Client: My target is a CooT family nickel-binding protein from a Thermoprotei archaeon: MCEFKVLLTPNRVEVARDIVNAYYEDGNLILIDILGAKTPLDNTIIETINVDKEELIVIKNPLIGPILNFIKRYTECMHDKKYDRDLDLLWNYIKKRGDELLNDLRKVCQE

The starting binder is a nanobody: DVQLQASGGGSVQAGGSLRLSCVASQNISSENPVGWYRQVPGSQRERVALILAEVIDYAGSVEGRFTISRDNAKNSIYLQMNNLKPEDSAVYYCRAYKGRDYWGQGTQVTVSS

Backbone model:
């Protein structure tokens, strides 16, 4: 049985180990270890699955959750051909959050 | 899985006020859209107010009279309804979107002339 370490990019910090199952539920990445314990990770996507090294490389960012919600709702609205105002709220929030992230980054980079 | 429990409905004279509450069974991030819808018999549910973090959206018919708010520490959302009109009479439903829709059971609001 393959048991994965979960490593956070770019510093490869271990955030979980002995993971045998991973899936998305309600916008969270759900990790299940060999004992069946669940570890939910918010704002996280899988970047790389390396079976040979038994590693899952993940990225964490505050935009990921909102974007996943937006994409899922957008897809539902396209399928149903029924516009939902949630899309406008989510998009406005994503834009505002993105601007905040850029401003924070400029401060860290001393711009 | 999220369960929502709405309360605070009742009967009131036109011009009066009511405050609706909705409690979630588990924490819902401020980054998830939540809000209130209402339905009169024979009609579709209609949006009343939505909130996502600091972004708020009201239906035109209630803007200026209703105020949505949330208390993340109590896993609750609120709807303060002022200057109520008979056309505001409906069953009010709280709703959260967290990967899918979660709906409360509804609370009746009745506004008499």
């Amino acid at each position: 049985m393959c048991e994965f370490k979960v490593l956070l990019t770019p510093n490869r910090v271990e955030v979980a180990r002995d993971i045998v199952n991973a899936y998305y539920e309600d916008g969270n990445l759900i990790l299940i270890d060999i004992l069946g314990a669940k570890t939910p990770l918010d704002n996280t996507i899988i970047e790389t699955i390396n079976v040979d090294k038994e590693e899952l490389i993940v990225i964490k960012n505050p935009l990921i959750g909102p974007i996943l919600n937006f994409i899922k709702r957008y897809t539902e609205c396209m399928h149903d051909k029924k516009y939902d105002r949630d899309l406008d709220l989510l998009w406005n929030y994503i834009k505002k959050r993105g601007d905040e992230l850029l401003n924070d980054l400029r401060k860290v980079c001393q711009e | 899985d999220v369960q929502l429990q709405a309360s605070g409905g009742g009967s009131v004279q036109a011009g009066g006020s009511l405050r609706l509450s909705c409690v979630a069974s588990q924490n819902i991030s401020s980054e998830n859209p939540v809000g209130w819808y209402r339905q009169v018999p024979g009609s579709q549910r209609e949006r009343v107010a939505l909130i996502l973090a600091e972004v708020i959206d009201y239906a035109g018919s209630v803007e200026g009279r209703f105020t949505i708010s949330r208390d993340n520490a109590k896993n609750s959302i609120y709807l303060q309804m002022n200057n109520l009109k008979p056309e505001d009479s409906a069953v009010y439903y709280c709703r959260a979107y967290k990967g899918r829709d979660y709906w409360g059971q509804g609370t009746q609001v009745t506004v008499s002339s």

Which site are we looking at?

Consultant: A mostly helical surface of the target, running from P66 to R97, with D26 and D84 in loops. It mixes charged side chains with the hydrophobic L89, L90 and Y93. Numbering is sequential along each chain and follows no antibody scheme. Nothing here is measured: the structures and the binding outcomes are all computed predictions.

Client: With the starting nanobody as the baseline, what do R95N and K98N in CDR3 do?

Consultant: The baseline has no reliable placement on the target, so neither residue has a known partner. The pair gives a predicted loss. This mutant cannot be placed either, so contacts cannot tell us whether removing two positive charges is the cause.

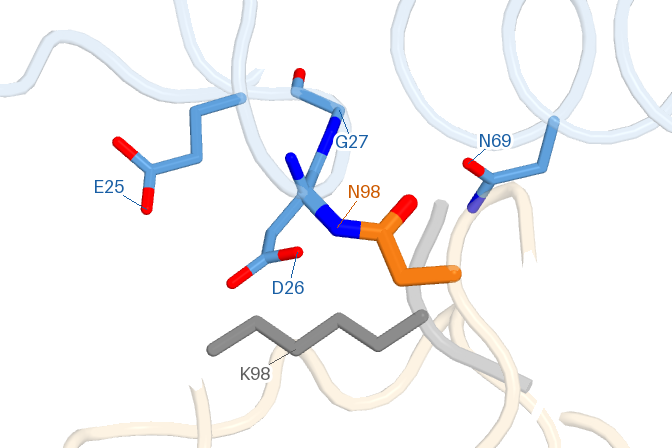
Binder change K98N near target E25, D26, G27 and N69, with the old side chain gray, the new one orange and target residues blue. Throughout, dashed lines are the polar contacts of just the one model drawn; the description keeps to bonds found in a majority of the models.

Client: What about D57S in CDR2?

Consultant: Binder D57 has no established contact. Predicted affinity decreases with serine, and the pose stays uncertain. As this is a single change, it suggests that the carboxylate is useful.

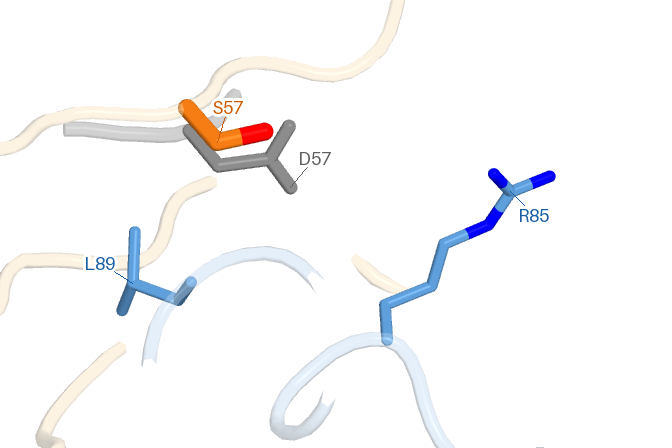
Binder change D57S with target R85 and L89.

Client: And Y97D in CDR3?

Consultant: The tyrosine's partners are unknown too. Swapping its ring for a short acid is predicted to be harmful, and there is no trustworthy interface to explain why.

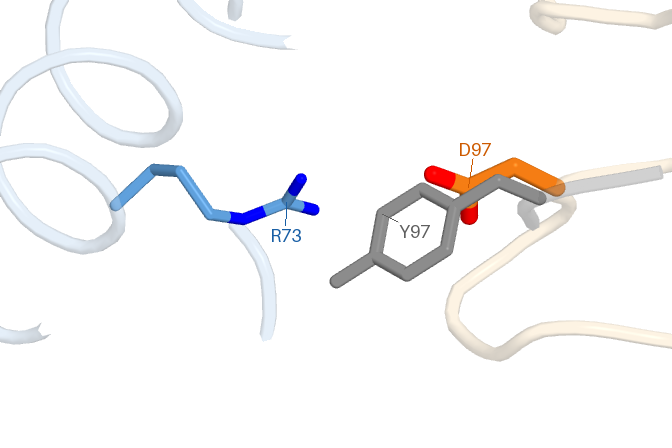
Binder change Y97D near target R73, with the old binder superposed on the new pose.

Client: Suppose CDR2 takes L50Y and L52V.

Consultant: Neither leucine has a defined contact, and replacing them is expected to reduce affinity. One side chain grows and the other shrinks, but with the placement unresolved I cannot separate their effects.

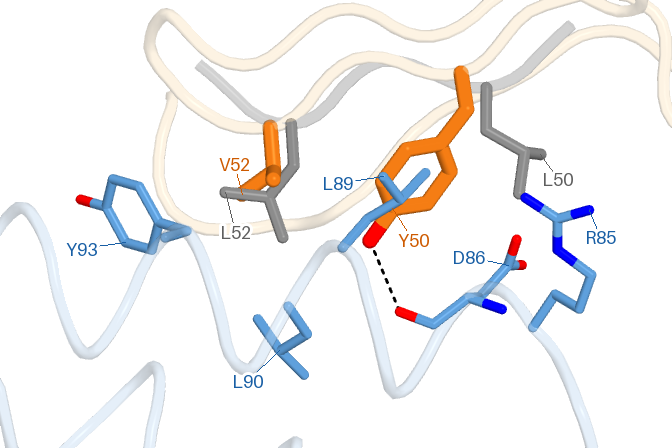
Binder changes L50Y and L52V with target R85, D86, L89, L90 and Y93.

Client: How about V55W in CDR2 with D101Q in CDR3?

Consultant: Again, I cannot say what the old residues touch. The result is a predicted loss. Adding a large ring and removing a charge leaves the binder without a convincing pose.

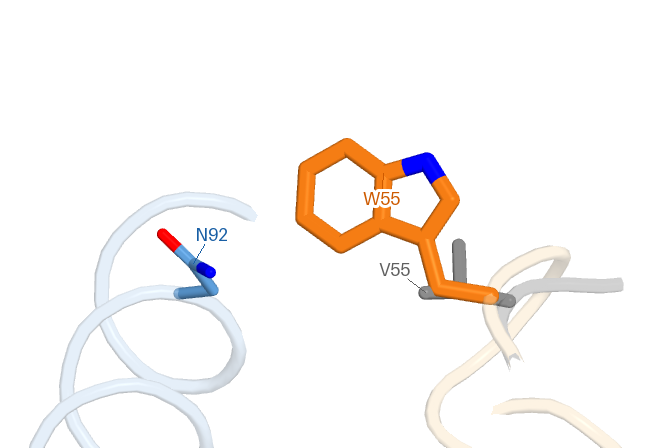
Binder change V55W near target N92, with the old binder superposed on the new pose.

Client: What if CDR2 loses two acids, through E54Q and D57G?

Consultant: Neither has an assignable partner in the baseline. Predicted affinity decreases, and the docking remains unclear. That agrees with D57S, although E54Q may also contribute.

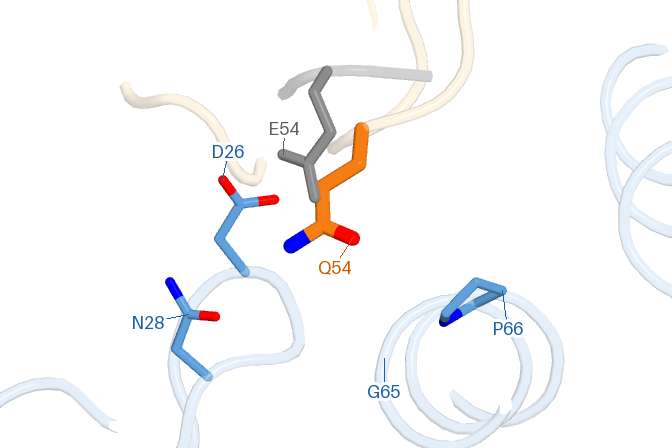
Binder change E54Q near target D26, N28, G65 and P66, with the old binder superposed on the new pose.

Client: And adding two acids to CDR3, with R95D and G99D?

Consultant: Both positions lack known contacts. The combination is predicted to be harmful and yields no dependable pose. A more negative CDR3 may suit this target poorly, as Y97D also hints, but that is only an inference.

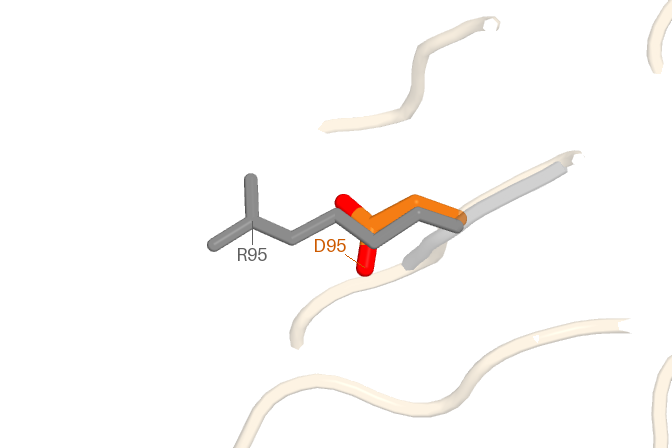
Binder change R95D, with the old binder superposed on the new pose and no target residue close enough to draw.

Client: What happens with I56T in CDR2 and Y97R in CDR3?

Consultant: Neither old residue has an identifiable partner. This mutant brings a predicted gain and becomes the baseline, now with a defined pose. Binder R97 forms a salt bridge with target E76 and lies against target R73, despite their like charges. Binder T56 only grazes target L89. Arginines can stack their flat ends, especially with an acid nearby, so Y97R is the likelier contributor, though it is not tested alone.

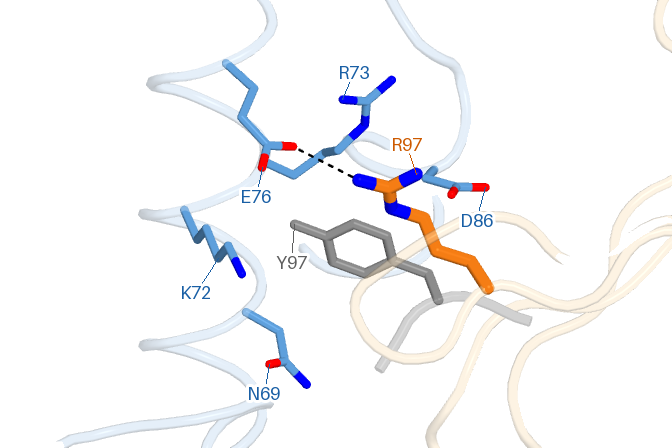
Binder change Y97R with target N69, K72, R73, E76 and D86.

Client: From there, what do L50A and K98G do?

Consultant: Binder L50 rests against target R85 and L89, while binder K98 just brushes target D26. The pair is predicted to be harmless, with no clear benefit, so the baseline stays. A50 makes only light contact with target D86 and L89, and G98 still brushes D26. Meanwhile, binder P33 gains packing on target L90, and framework R47 gains a salt bridge to target D86. These may offset the smaller side chain at 50.

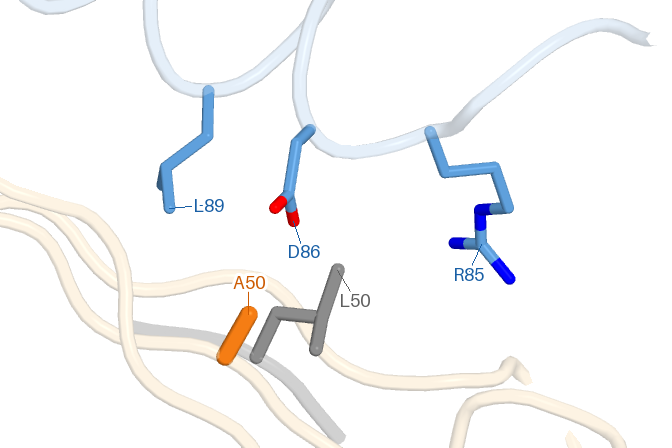
Binder change L50A with target R85, D86 and L89.

Client: How does N32D in CDR1 fare alongside T56P?

Consultant: Binder N32 and T56 are peripheral, skimming target N69 and L89 respectively. Replacing them gives a large predicted loss, and the pose is no longer reliable. Such faint contacts do not explain it. Proline might distort CDR2, or the new charge might disturb CDR1.

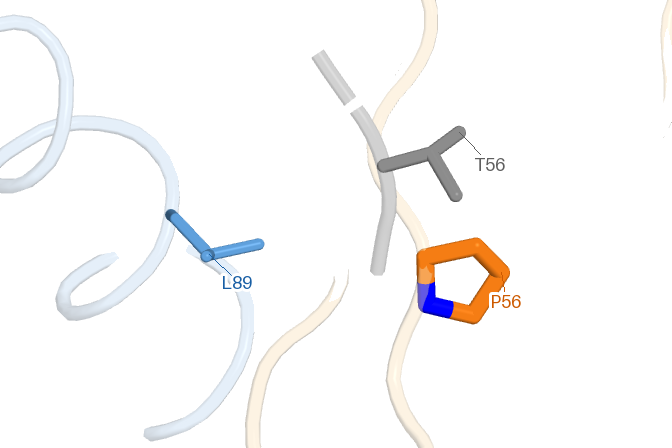
Binder change T56P beside target L89.

Client: What about E31G in CDR1 with L50M?

Consultant: Binder E31 hydrogen-bonds to target Y93 and packs against it, and L50 sits on target R85 and L89. Predicted affinity is essentially unchanged, so the baseline stands. G31 only grazes target N69 and L90, M50 keeps the L89 contact, and binder R47 again pairs with target D86. The glutamate's hydrogen bond seems dispensable here, perhaps because that salt bridge compensates.

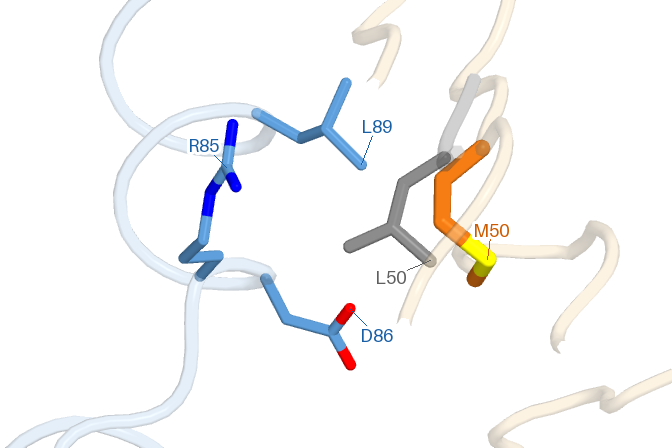
Binder change L50M with target R85, D86 and L89.

Client: And V55L by itself?

Consultant: Binder V55 lies against target L89, N92 and Y93. Leucine is expected to enhance affinity, and this mutant becomes the baseline. L55 keeps N92 and Y93 but gives up L89. Elsewhere, binder G99 gains a backbone hydrogen bond to target K72, and binder E54 no longer sits near the like charge of target E100. The longer side chain probably reseats the binder a little, so the benefit may arise away from position 55.

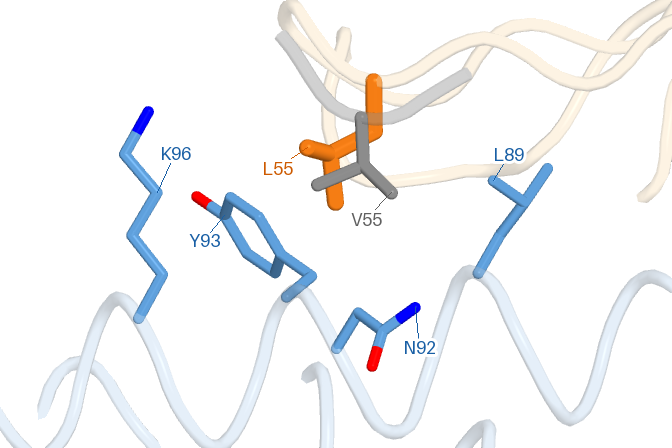
Binder change V55L with target L89, N92, Y93 and K96.

Client: What if we combine L50Y with R97K?

Consultant: Binder L50 covers target R85 and L89, and binder R97 bridges to target E76 while leaning on R73. Predicted affinity decreases sharply, and no credible pose remains. Lysine keeps the charge but lacks arginine's flat, multiply hydrogen-bonding end. Tyrosine may also be too bulky at 50, where alanine and methionine are tolerated. Either change could be responsible.

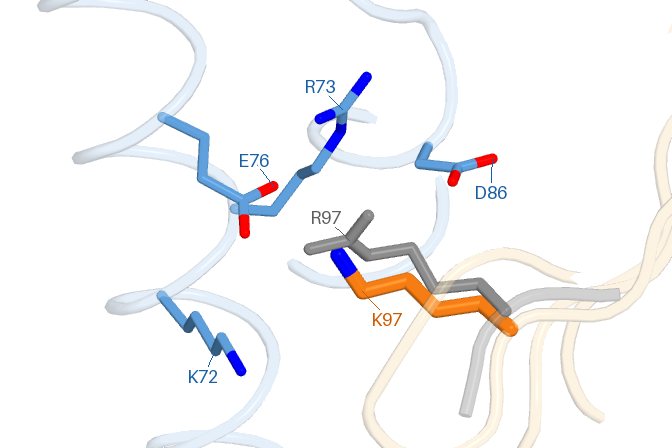
Binder change R97K with target K72, R73, E76 and D86, the mutant superposed on the baseline's pose.

Client: How do E31L and R95N turn out?

Consultant: Binder E31 has its hydrogen bond and packing with target Y93. Binder R95, though near target R73, forms salt bridges with target D84 and D86. The pair is predicted to be very harmful, leaving the placement uncertain. Asparagine is too short and lacks the charge to replace those bridges, which is a plausible cause, but leucine at 31 may share the blame.

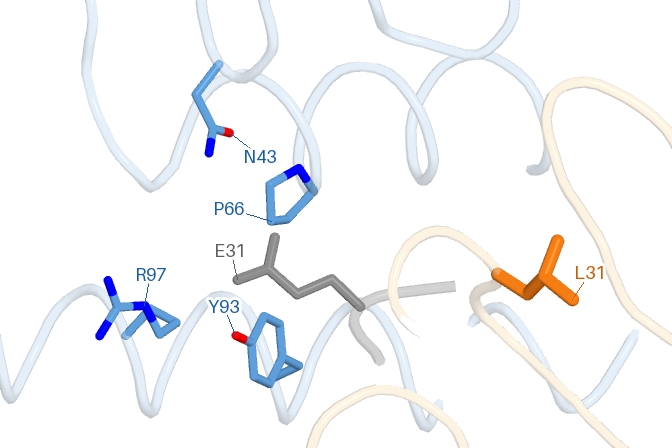
Binder change E31L with target N43, P66, Y93 and R97, the mutant superposed on the baseline's pose.

Client: What about P33I in CDR1 with L50I?

Consultant: Binder P33 packs against target D86, and L50 against target R85 and L89. Together the changes are predicted to be helpful, making this the baseline. I33 reaches target L90 as well as D86, and I50 keeps both of leucine's partners, although binder R95 loses its bridge to target D84. Fuller coverage of the hydrophobic patch is a likely reason, but neither change is isolated.

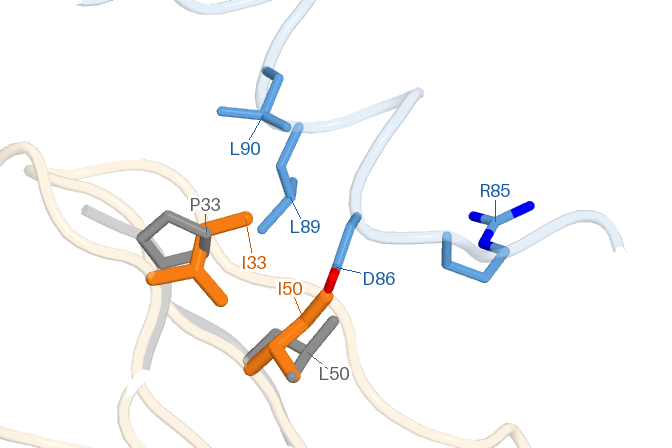
Binder changes L50I and P33I with target R85, D86, L89 and L90.

Client: And K98N with G99L?

Consultant: Binder K98 has only a faint contact with target D26, and G99 makes the backbone hydrogen bond to target K72. The outcome is a large predicted loss, even though new contacts appear. N98 makes a backbone hydrogen bond to target R73, while L99 keeps the K72 bond and packs on target D26, G27 and K72. Binder R97 gains target D84 and D86, and L55 regains L89. However, binder I50 loses its packing on target R85, and binder D57 loses its packing on both R85 and L89. The altered CDR3 may tilt CDR2 off the surface it needs.

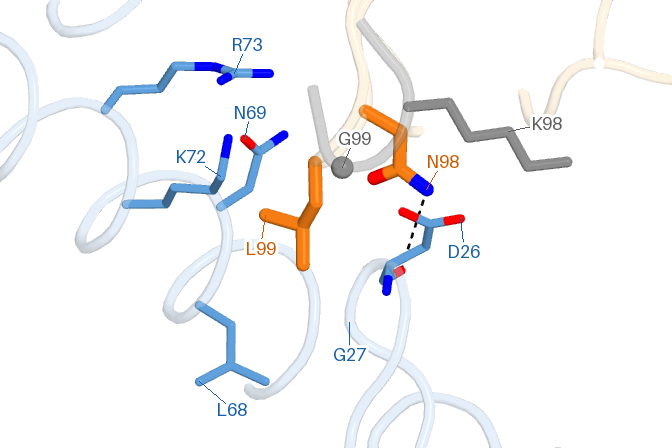
Binder changes G99L and K98N with target D26, G27, L68, N69, K72 and R73.

Client: What do I51F and D57N do in CDR2?

Consultant: Binder I51 hardly reaches target L89, whereas D57 packs on target R85 and L89 and forms a salt bridge with R85. The pair is expected to reduce affinity greatly, and the pose becomes unreliable. Asparagine has a similar shape but no charge, so a lost bridge would fit the results for serine and glycine at 57. Phenylalanine might also disrupt the nanobody's own packing.

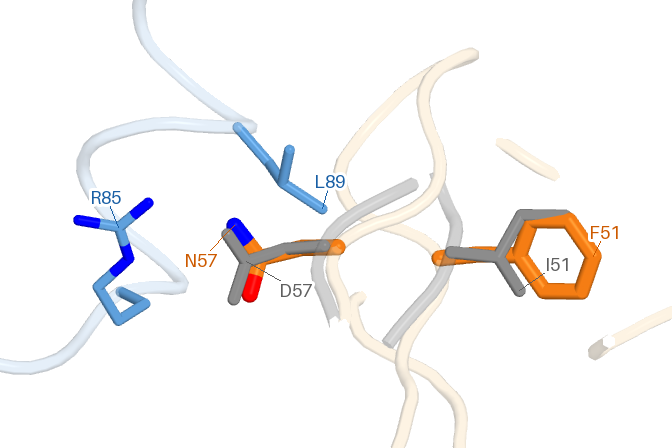
Binder changes D57N and I51F with target R85 and L89, the mutant superposed on the baseline's pose.

Client: And E31I alone?

Consultant: Binder E31 still lies against target Y93 and hydrogen-bonds to it. Predicted affinity decreases steeply, and I31 finds no consistent contact with the target. Since glycine is tolerated alongside L50M, the missing hydrogen bond is probably not the whole explanation. A bulky hydrophobic side chain may fit this loop poorly, which would also suit the E31L result.

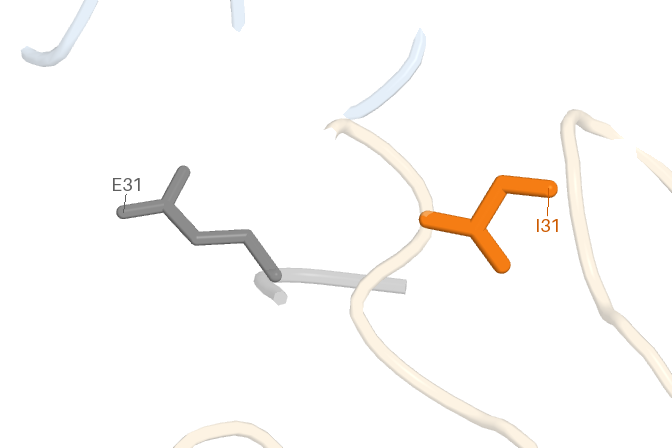
Binder change E31I, with the old binder superposed on the new pose and no target residue close enough to draw.

Client: Which design comes out best overall?

Consultant: The one carrying P33I, L50I, V55L, I56T and Y97R. It shows a large predicted gain over the start, and its modelled interface is confident. Its sequence is: DVQLQASGGGSVQAGGSLRLSCVASQNISSENIVGWYRQVPGSQRERVAIILAELTDYAGSVEGRFTISRDNAKNSIYLQMNNLKPEDSAVYYCRARKGRDYWGQGTQVTVSS

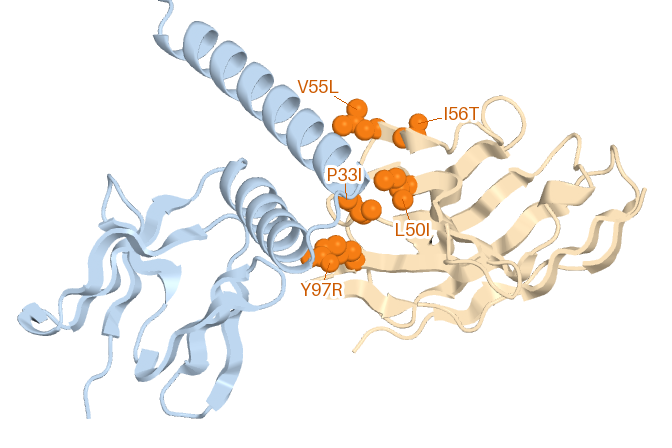
The final complex, with the target pale blue, the binder pale orange and side chains that differ from the start as orange spheres.

Client: So what does this target want from a binder?

Consultant: The predictions favor aliphatic side chains over the patch around target L89, L90 and Y93, supplied by binder I33, I50, L52, A53 and L55. Position 50 is fairly forgiving, though both mutants with tyrosine there show predicted losses.

Around that patch, they favor matched charges. Binder D57 pairs with target R85, and binder E54 with target K96. Binder arginines 47, 95 and 97 pair with target D84, D86 and E76 respectively. At the edges, binder E31 hydrogen-bonds to target Y93, and the backbone of binder G99 to target K72.

They argue against bulky hydrophobic residues at binder position 31, removing the acid at 57, and adding acids to CDR3. On evidence from paired changes only, they also favor keeping arginine at 95 and 97 and glycine at 99, and avoiding proline at 56. New contacts in CDR3 appear to be a poor trade if they pull CDR2 away from target R85 and L89.